Reshaping a nanobody against a DUF4440 protein

Our target is a bacterial protein containing a DUF4440 domain, and the sequence may cover only that domain. The site combines a helical stretch, the loops on either side of it, and some nearby strand residues.

Here is the target: MTQSILIDGPRLAGFLALETQVWEALVAGDPEADSRMLTEDFLGVYPSGFSGKTGHCDQLKNGPVMAGYRLSDAQLRIISPDAVLLSYRAAYLPSGTTAWKSMLISSLWENSAEGWRNSFSQDTPEFTAAPECPPEHG

And here is the starting nanobody: EVQLVESGGGLVQPGGSLTLSCAASGSTISYYRVAWYRQAPGKKRELVAGITSEGSTYYADSVKGRFTISRDNAKNSVYLQMNSLRAEDTAVYYCAVHLNIYADDLHWGQGTLVTVSS

Co-folded model of the target and the binder:
């Protein structure tokens, strides 16, 4: 049995746009915009540890946590009509740092009466230097 | 930038108690996970206890039931109450904060020495 995996098209573009709204909240330092994209039971799995919705949003209360980002190599796994797994590469520059980093991210988006929200995200650090040229500034 | 200053270390006999303090300036640390680490001579720095912005706490198995982490957000400070101290608790204790989930760097204090000796 082969699950549906999309590497282009409007479904993938749509969920990548939702994911991008989270990234834009991180860049803007906007905890309310971040909060609107996450479920109440959100779980983030990061090298720094587990974080819930409150921790994810509260980190923004002293300002942005990202200075720039570039997303690439996105894939969308359709799990059900109401659940999809978006996986992608992120080149990113944490606020207050000078070296671009890279990670592979899987984000679970779930649909409810309130719309699509991110319920789970896991970051896997990429150990090799980003193979792309330096980002154009995100 | 954030500055973390630990205090409260000293010499104490086995079975005794100490309270360590971590006072922060330059940033509001109530929004972040804060943790205590310790490093005994010849050993790697190890996590002792942590407290999330939501108030959830975590402890190393070796200190569960004896140590309590807490925070006082009005004072921008985090505390480690250490009870029933043992010789193996002897170490330099550091507080640390992740100001950014996505940055690998912890911001560290200077450390405070705890010596448990009879």
């Amino acid at each position: 049995m082969t699950q549906s995996i999309l590497i282009d098209g409007p479904r993938l573009a749509g969920f990548l746009a939702l994911e991008t709204q989270v990234w834009e909240a991180l860049v803007a330092g906007d905890p309310e915009a971040d909060s609107r994209m996450l479920t109440e039971d959100f779980l983030g799995v990061y090298p720094s540890g587990f974080s819930g919705k409150t921790g994810h949003c509260d980190q923004l209360k002293n300002g942005p946590v990202m200075a720039g980002y570039r997303l690439s190599d996105a894939q969308l796994r359709i799990i059900s009509p109401d659940a999809v797994l978006l996986s992608y590469r992120a080149a990113y520059l944490p606020s207050g740092t000078t070296a671009w980093k890279s990670m592979l991210i899987s984000s679970l988006w779930e649909n409810s009466a309130e719309g699509w929200r991110n319920s789970f995200s896991q970051d896997t650090p990429e150990f090799t230097a980003a193979p792309e040229c330096p980002p154009e500034h995100g | 930038e954030v500055q973390l200053v630990e205090s409260g270390g000293g010499l104490v006999q086995p079975g005794g108690s100490l309270t360590l303090s971590c006072a922060a300036s330059g940033s509001t640390i109530s929004y972040y996970r804060v943790a205590w680490y310790r490093q005994a001579p010849g050993k790697k720095r190890e996590l002792v206890a942590g407290i999330t912005s939501e108030g959830s706490t975590y402890y190393a198995d070796s200190v569960k039931g004896r140590f309590t982490i807490s925070r006082d957000n009005a004072k921008n400070s985090v505390y480690l109450q250490m009870n029933s101290l043992r010789a193996e608790d002897t170490a330099v204790y550091y507080c640390a904060v992740h100001l950014n989930i996505y940055a690998d760097d912890l911001h560290w204090g200077q450390g405070t020495l705890v010596t448990v000796s009879s």

Every structure and change in binding I describe is computed, not measured. Numbering is sequential along each chain, with no antibody scheme. Replacements are always in the binder, and each mutant is compared with the baseline, the best design so far.

We begin in CDR1 with Tyr32→Leu. The tyrosine lies against target Gln59 and Asn62 and hydrogen bonds to the latter. Evaluated for its effect on binding, the replacement gets a favorable prediction and enters the baseline. Leucine only grazes Asn62, and binder Ser27 and Asn100 lose hydrogen bonds, but binder Ile101 gains contact with target His56. Perhaps a smaller side chain lets CDR3 settle better.

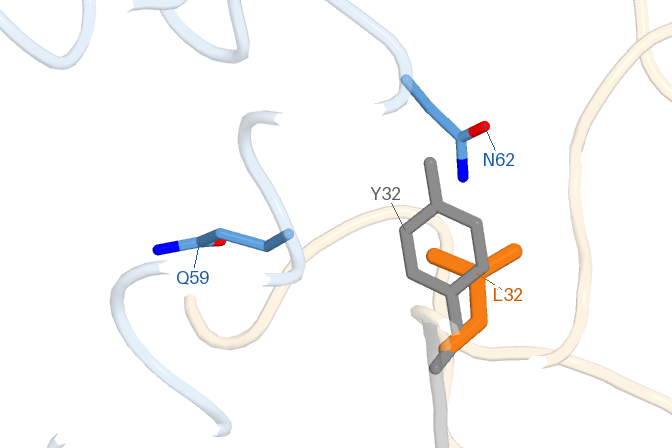
Tyr32→Leu, with the old side chain in gray, the new in orange, and target Gln59 and Asn62 in blue. The close-ups each come from a single predicted structure, whose polar contacts are dashed; the text goes by what most predictions agree on, which may be fewer bonds.

Next door, Tyr31→Arg replaces a ring that started out against target Asp58, Lys61 and Asn62. Due to this replacement, the predicted interaction is severely undermined. No reliable pose emerges, so there are no new contacts to inspect. A flexible, charged chain may be a poor substitute for a broad ring.

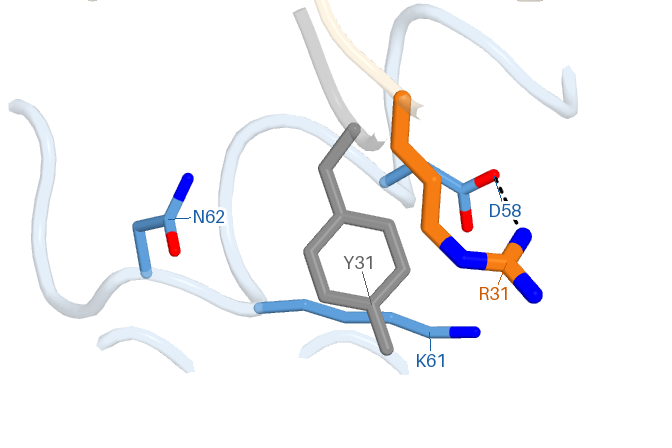
Tyr31→Arg beside target Asp58, Lys61 and Asn62.

Tyr31→Leu puts a branched hydrocarbon where that same ring meets the helix. This likely makes the nanobody a looser binder than the baseline. Leucine finds no lasting contact, and binder Tyr102 loses touch with target Val65. Hydrophobicity without the ring's reach is apparently not enough.

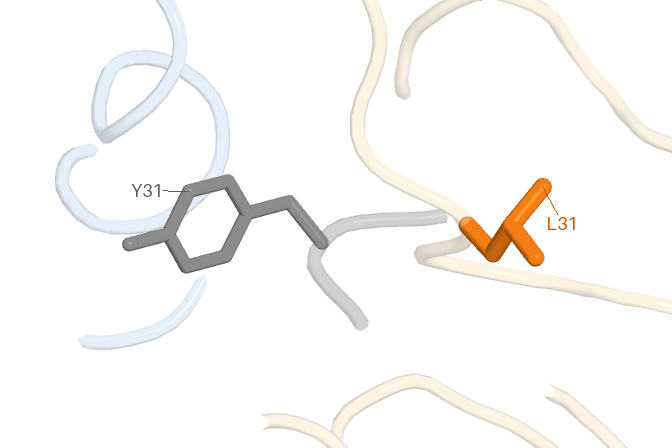
Tyr31→Leu, with the old binder laid onto the new pose and no target residue near enough to draw.

Now take Glu54→Ser + Ile101→Ser. In CDR2, the glutamate touches target Thr54 and hydrogen bonds to the backbone of Gly52 and Gly55. In CDR3, the isoleucine nestles against target Tyr46, His56 and Gln59, while its backbone bonds to Ser48 and Gln59. The computed call on binding is strongly unfavorable. The binder cannot be placed with confidence. Shortening both side chains plausibly removes too much support, but we cannot divide the blame.

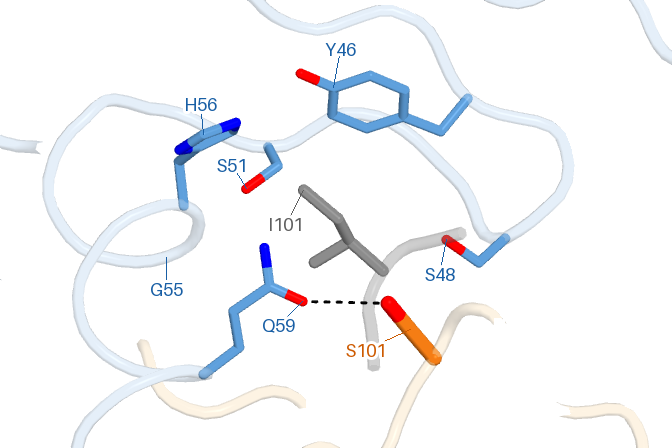
Ile101→Ser among target Tyr46, Ser48, His56 and Gln59.

Ile101→Pro alters that same isoleucine, with its packing and backbone bonds, on its own. With this replacement, predicted binding is essentially undisturbed, and the baseline stays. Yet the pose shifts. Proline keeps only target Gln59, and binder His98 and Tyr102 lose contacts. New hydrogen bonds, from binder Ser53 to target Asp58 and from binder Asn100 to the backbone of target Val65, may compensate.

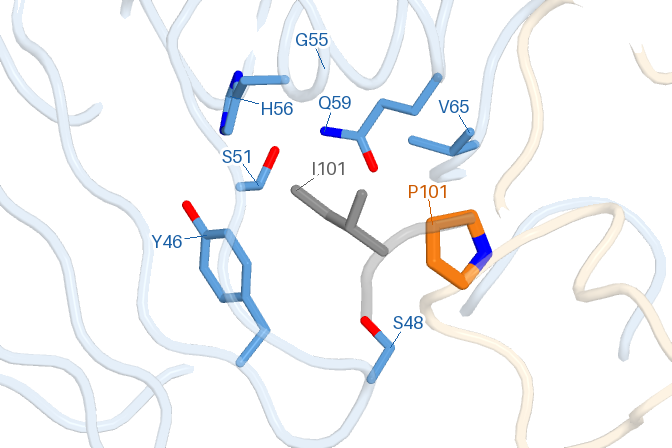
Ile101→Pro with target Tyr46, Ser48, His56, Gln59 and Val65.

In Val34→Thr + Ala103→Ser, the valine has no stable target contact, and the alanine just brushes target Pro47 and Ser48. The pair likely makes a tighter binder, and both are carried forward. Threonine still makes no lasting contact, while serine adds a light touch on target Lys101. Elsewhere, binder Asp105 gains a salt bridge to that lysine, and binder Tyr102 loses target Val65 but hydrogen bonds to Gln59. The benefit looks indirect, and neither replacement can claim it alone.

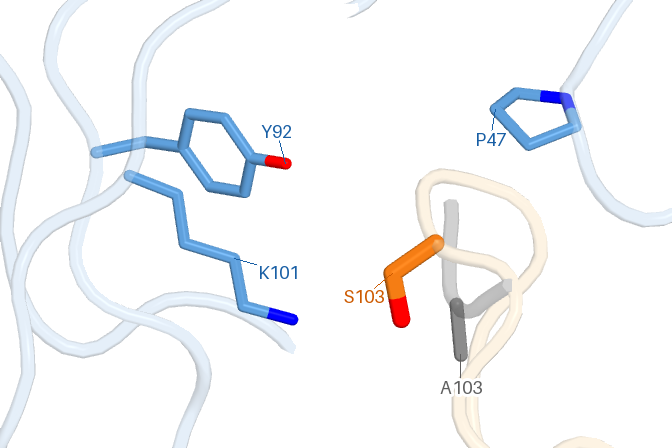
Ala103→Ser near target Pro47, Tyr92 and Lys101.

Back in CDR1, Tyr31→Asp replaces the ring now resting on target Asp58 and Lys61. When binding is evaluated, the prediction is strongly unfavorable. Aspartate touches both residues but brings its negative charge close to Asp58, and binder Asn100 loses target Val65. Repulsion probably compounds the loss of the ring.

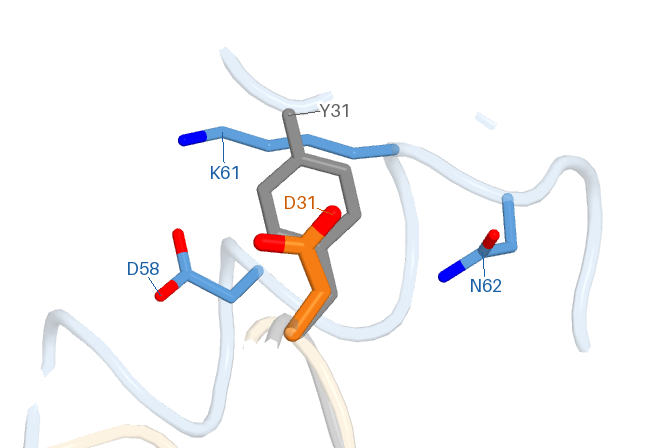
Tyr31→Asp facing target Asp58, Lys61 and Asn62.

Asp104→Gly removes a CDR3 side chain that initially formed a salt bridge with target Lys101, but in this baseline only skims target Pro47. Due to the replacement, the modelled interaction is reinforced, and we keep it. Glycine also skims Pro47, while binder Ser103 now rests against Lys101. The aspartate may have become dispensable, and glycine's flexibility may help its neighbor settle.

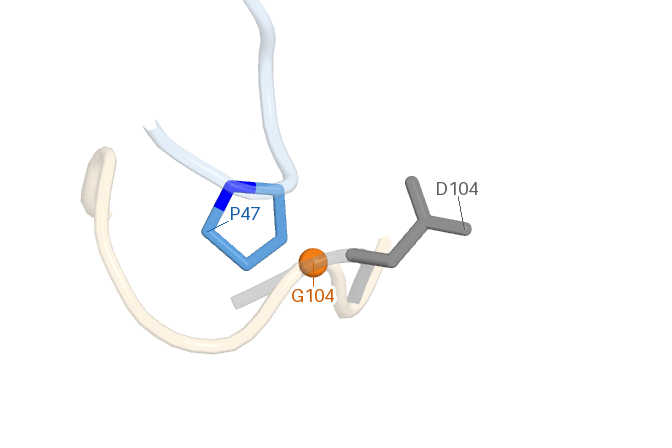
Asp104→Gly next to target Pro47.

Tyr31→Thr offers a small, neutral side chain in place of the ring on target Asp58 and Lys61. Relative to the baseline, we expect a looser binder. Threonine keeps both contacts and even hydrogen bonds to target Asn62, so the contacts alone do not explain the loss. The ring's larger surface may be what counts.

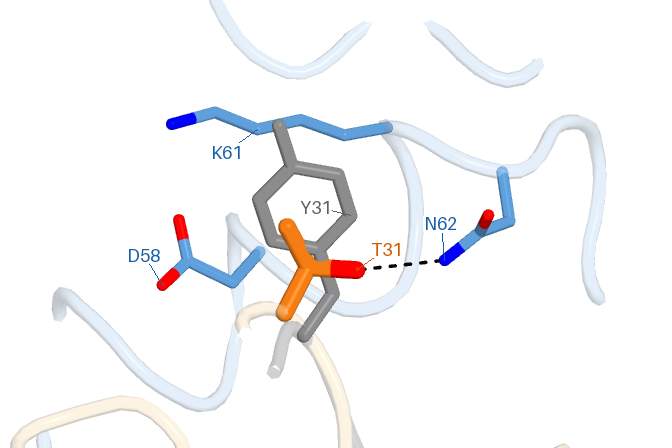
Tyr31→Thr alongside target Asp58, Lys61 and Asn62.

Glu54→Gln neutralizes the side chain that touches target Thr54 and bonds to the backbone at Gly52 and Gly55. The computed verdict on binding is unfavorable. Glutamine retains only the Thr54 contact. Charge and hydrogen bonds disappear together, so this mutant cannot tell us which matters.

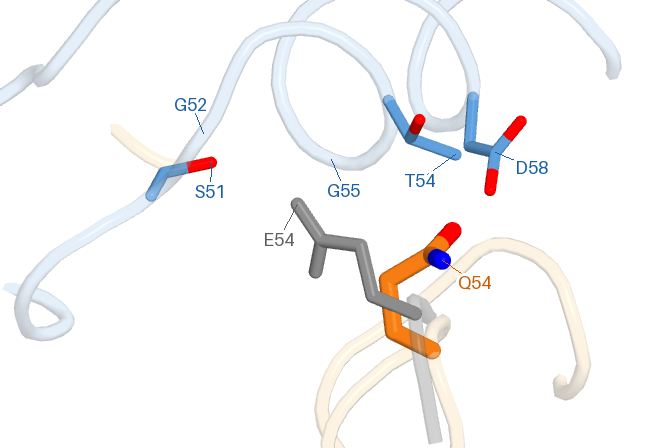
Glu54→Gln with target Gly52, Thr54, Gly55 and Asp58.

Ile101→Tyr puts an aromatic ring where isoleucine meets target Tyr46, His56 and Gln59. As a result, the predicted interaction is undermined. Tyrosine keeps backbone bonds to target Ser48 and Gln59 and reaches Ser51 and Gly55, but gives up His56. It touches more residues, yet its bulk probably fits this spot less well.

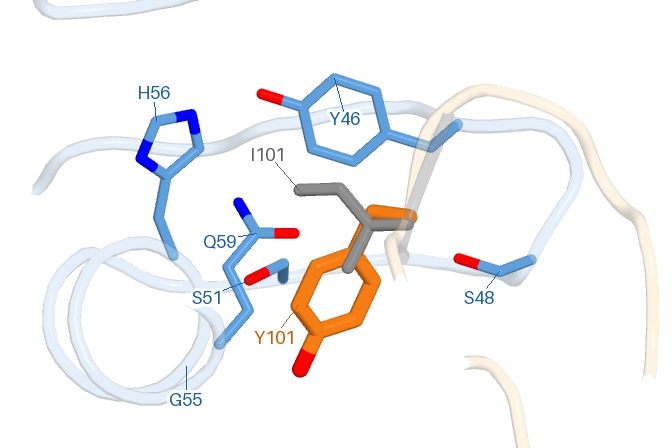
Ile101→Tyr amid target Tyr46, Ser48, Ser51, Gly55, His56 and Gln59.

Glu54→Asp shortens the acid that reaches target Gly52, Thr54 and Gly55. This likely makes the binder neither tighter nor looser, and glutamate stays. Like glutamine, aspartate loses the hydrogen bonds and keeps Thr54. The comparison suggests that negative charge matters more here than those particular bonds.

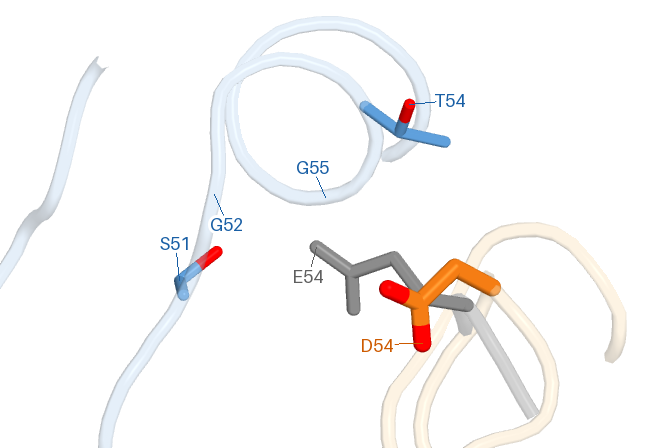
Glu54→Asp near target Ser51, Gly52, Thr54 and Gly55.

Leu32→Tyr + Gly104→Asp restores two starting residues. The leucine lightly touches target Gln59 and Asn62, as the glycine does Pro47. Assessed for binding, the pair draws a strongly unfavorable prediction. Tyrosine regains its old contacts, and the hydrogen bonds of binder Ser27 and Asn100 return. However, binder Asn100, Tyr102 and Ser103 lose their packing against target Val65, Gln59 and Lys101, respectively. A well-seated CDR3 seems to outweigh the recovered bonds.

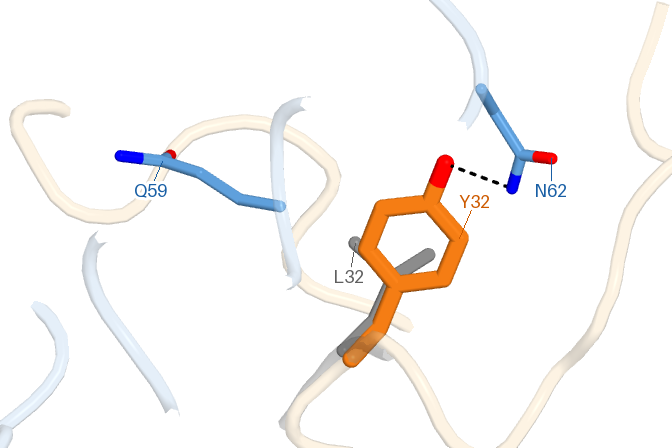
Leu32→Tyr beside target Gln59 and Asn62.

Tyr31→Ser + Ser103→Asp changes both the ring on target Asp58 and Lys61 and the serine on target Lys101. Due to this pair, the modelled interaction is greatly undermined. The aspartate forms a salt bridge with Lys101, the new serine bonds to target Asn62, and binder Glu54 gains packing against target Gly55, but the ring's contacts vanish. Losing the ring is a plausible cause, given the other mutants there, though the aspartate is never tested alone.

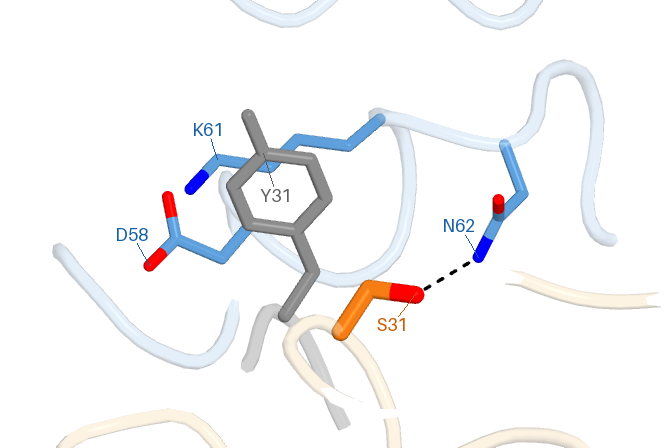
Tyr31→Ser with target Asp58, Lys61 and Asn62.

In Asn100→Leu + Ile101→Phe, the asparagine leans on target Val65, and the isoleucine on Tyr46, His56 and Gln59. Together the replacements likely give a looser binder than the baseline. Leucine extends to target Met66, Tyr92 and Pro94. Phenylalanine adds target Ser51 and Gly55, but the backbone bond to Gln59 is lost. Aromatic bulk may again fit poorly, although we cannot separate its effect from the leucine's.

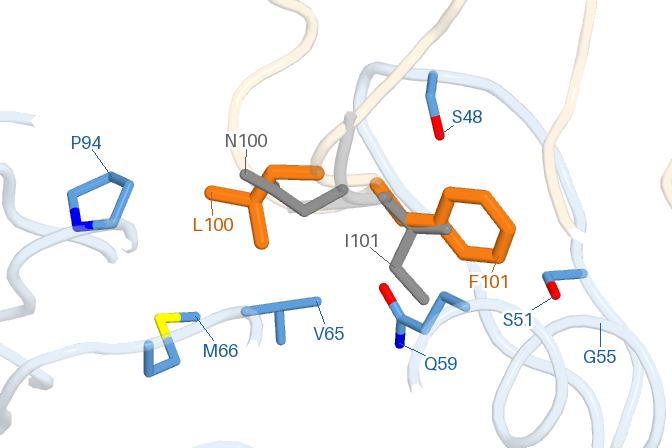
Asn100→Leu + Ile101→Phe with target Ser51, Gly55, Gln59, Val65, Met66 and Pro94.

The best design overall therefore carries Tyr32→Leu + Val34→Thr + Ala103→Ser + Asp104→Gly. It is predicted to bind far better than the starting nanobody, with moderate confidence in the modelled interface.

Here is its sequence: EVQLVESGGGLVQPGGSLTLSCAASGSTISYLRTAWYRQAPGKKRELVAGITSEGSTYYADSVKGRFTISRDNAKNSVYLQMNSLRAEDTAVYYCAVHLNIYSGDLHWGQGTLVTVSS

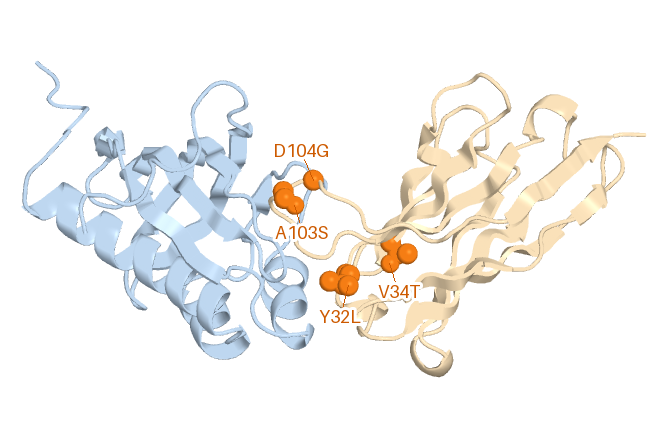
The whole final complex, with the target in pale blue, the binder in pale orange, and side chains that differ from the start as orange spheres.

So what does this target want? The predictions favor a closely seated CDR3. Binder Ile101 lies against target Tyr46, His56 and Gln59, while binder Tyr102 spans target Leu26, Tyr46, Met66 and Met103 and hydrogen bonds to His56 and Gln59. Binder Arg33 holds the target backbone at Ser48 and Phe50, and binder Asp105 pairs with target Lys101. Tyr102, Arg33 and Asp105 are never replaced, so their case rests on contacts alone.

Around that core, the predictions favor a binder with tyrosine at 31, leucine over tyrosine at 32, an acid at 54, glycine over aspartate at 104, and threonine at 34 together with serine at 103. At binder position 101 they favor a moderately sized aliphatic side chain, with proline tolerated in a shifted pose. They discourage aromatic bulk there, giving up the ring at 31, especially for a charge, and gaining hydrogen bonds at the expense of CDR3 packing.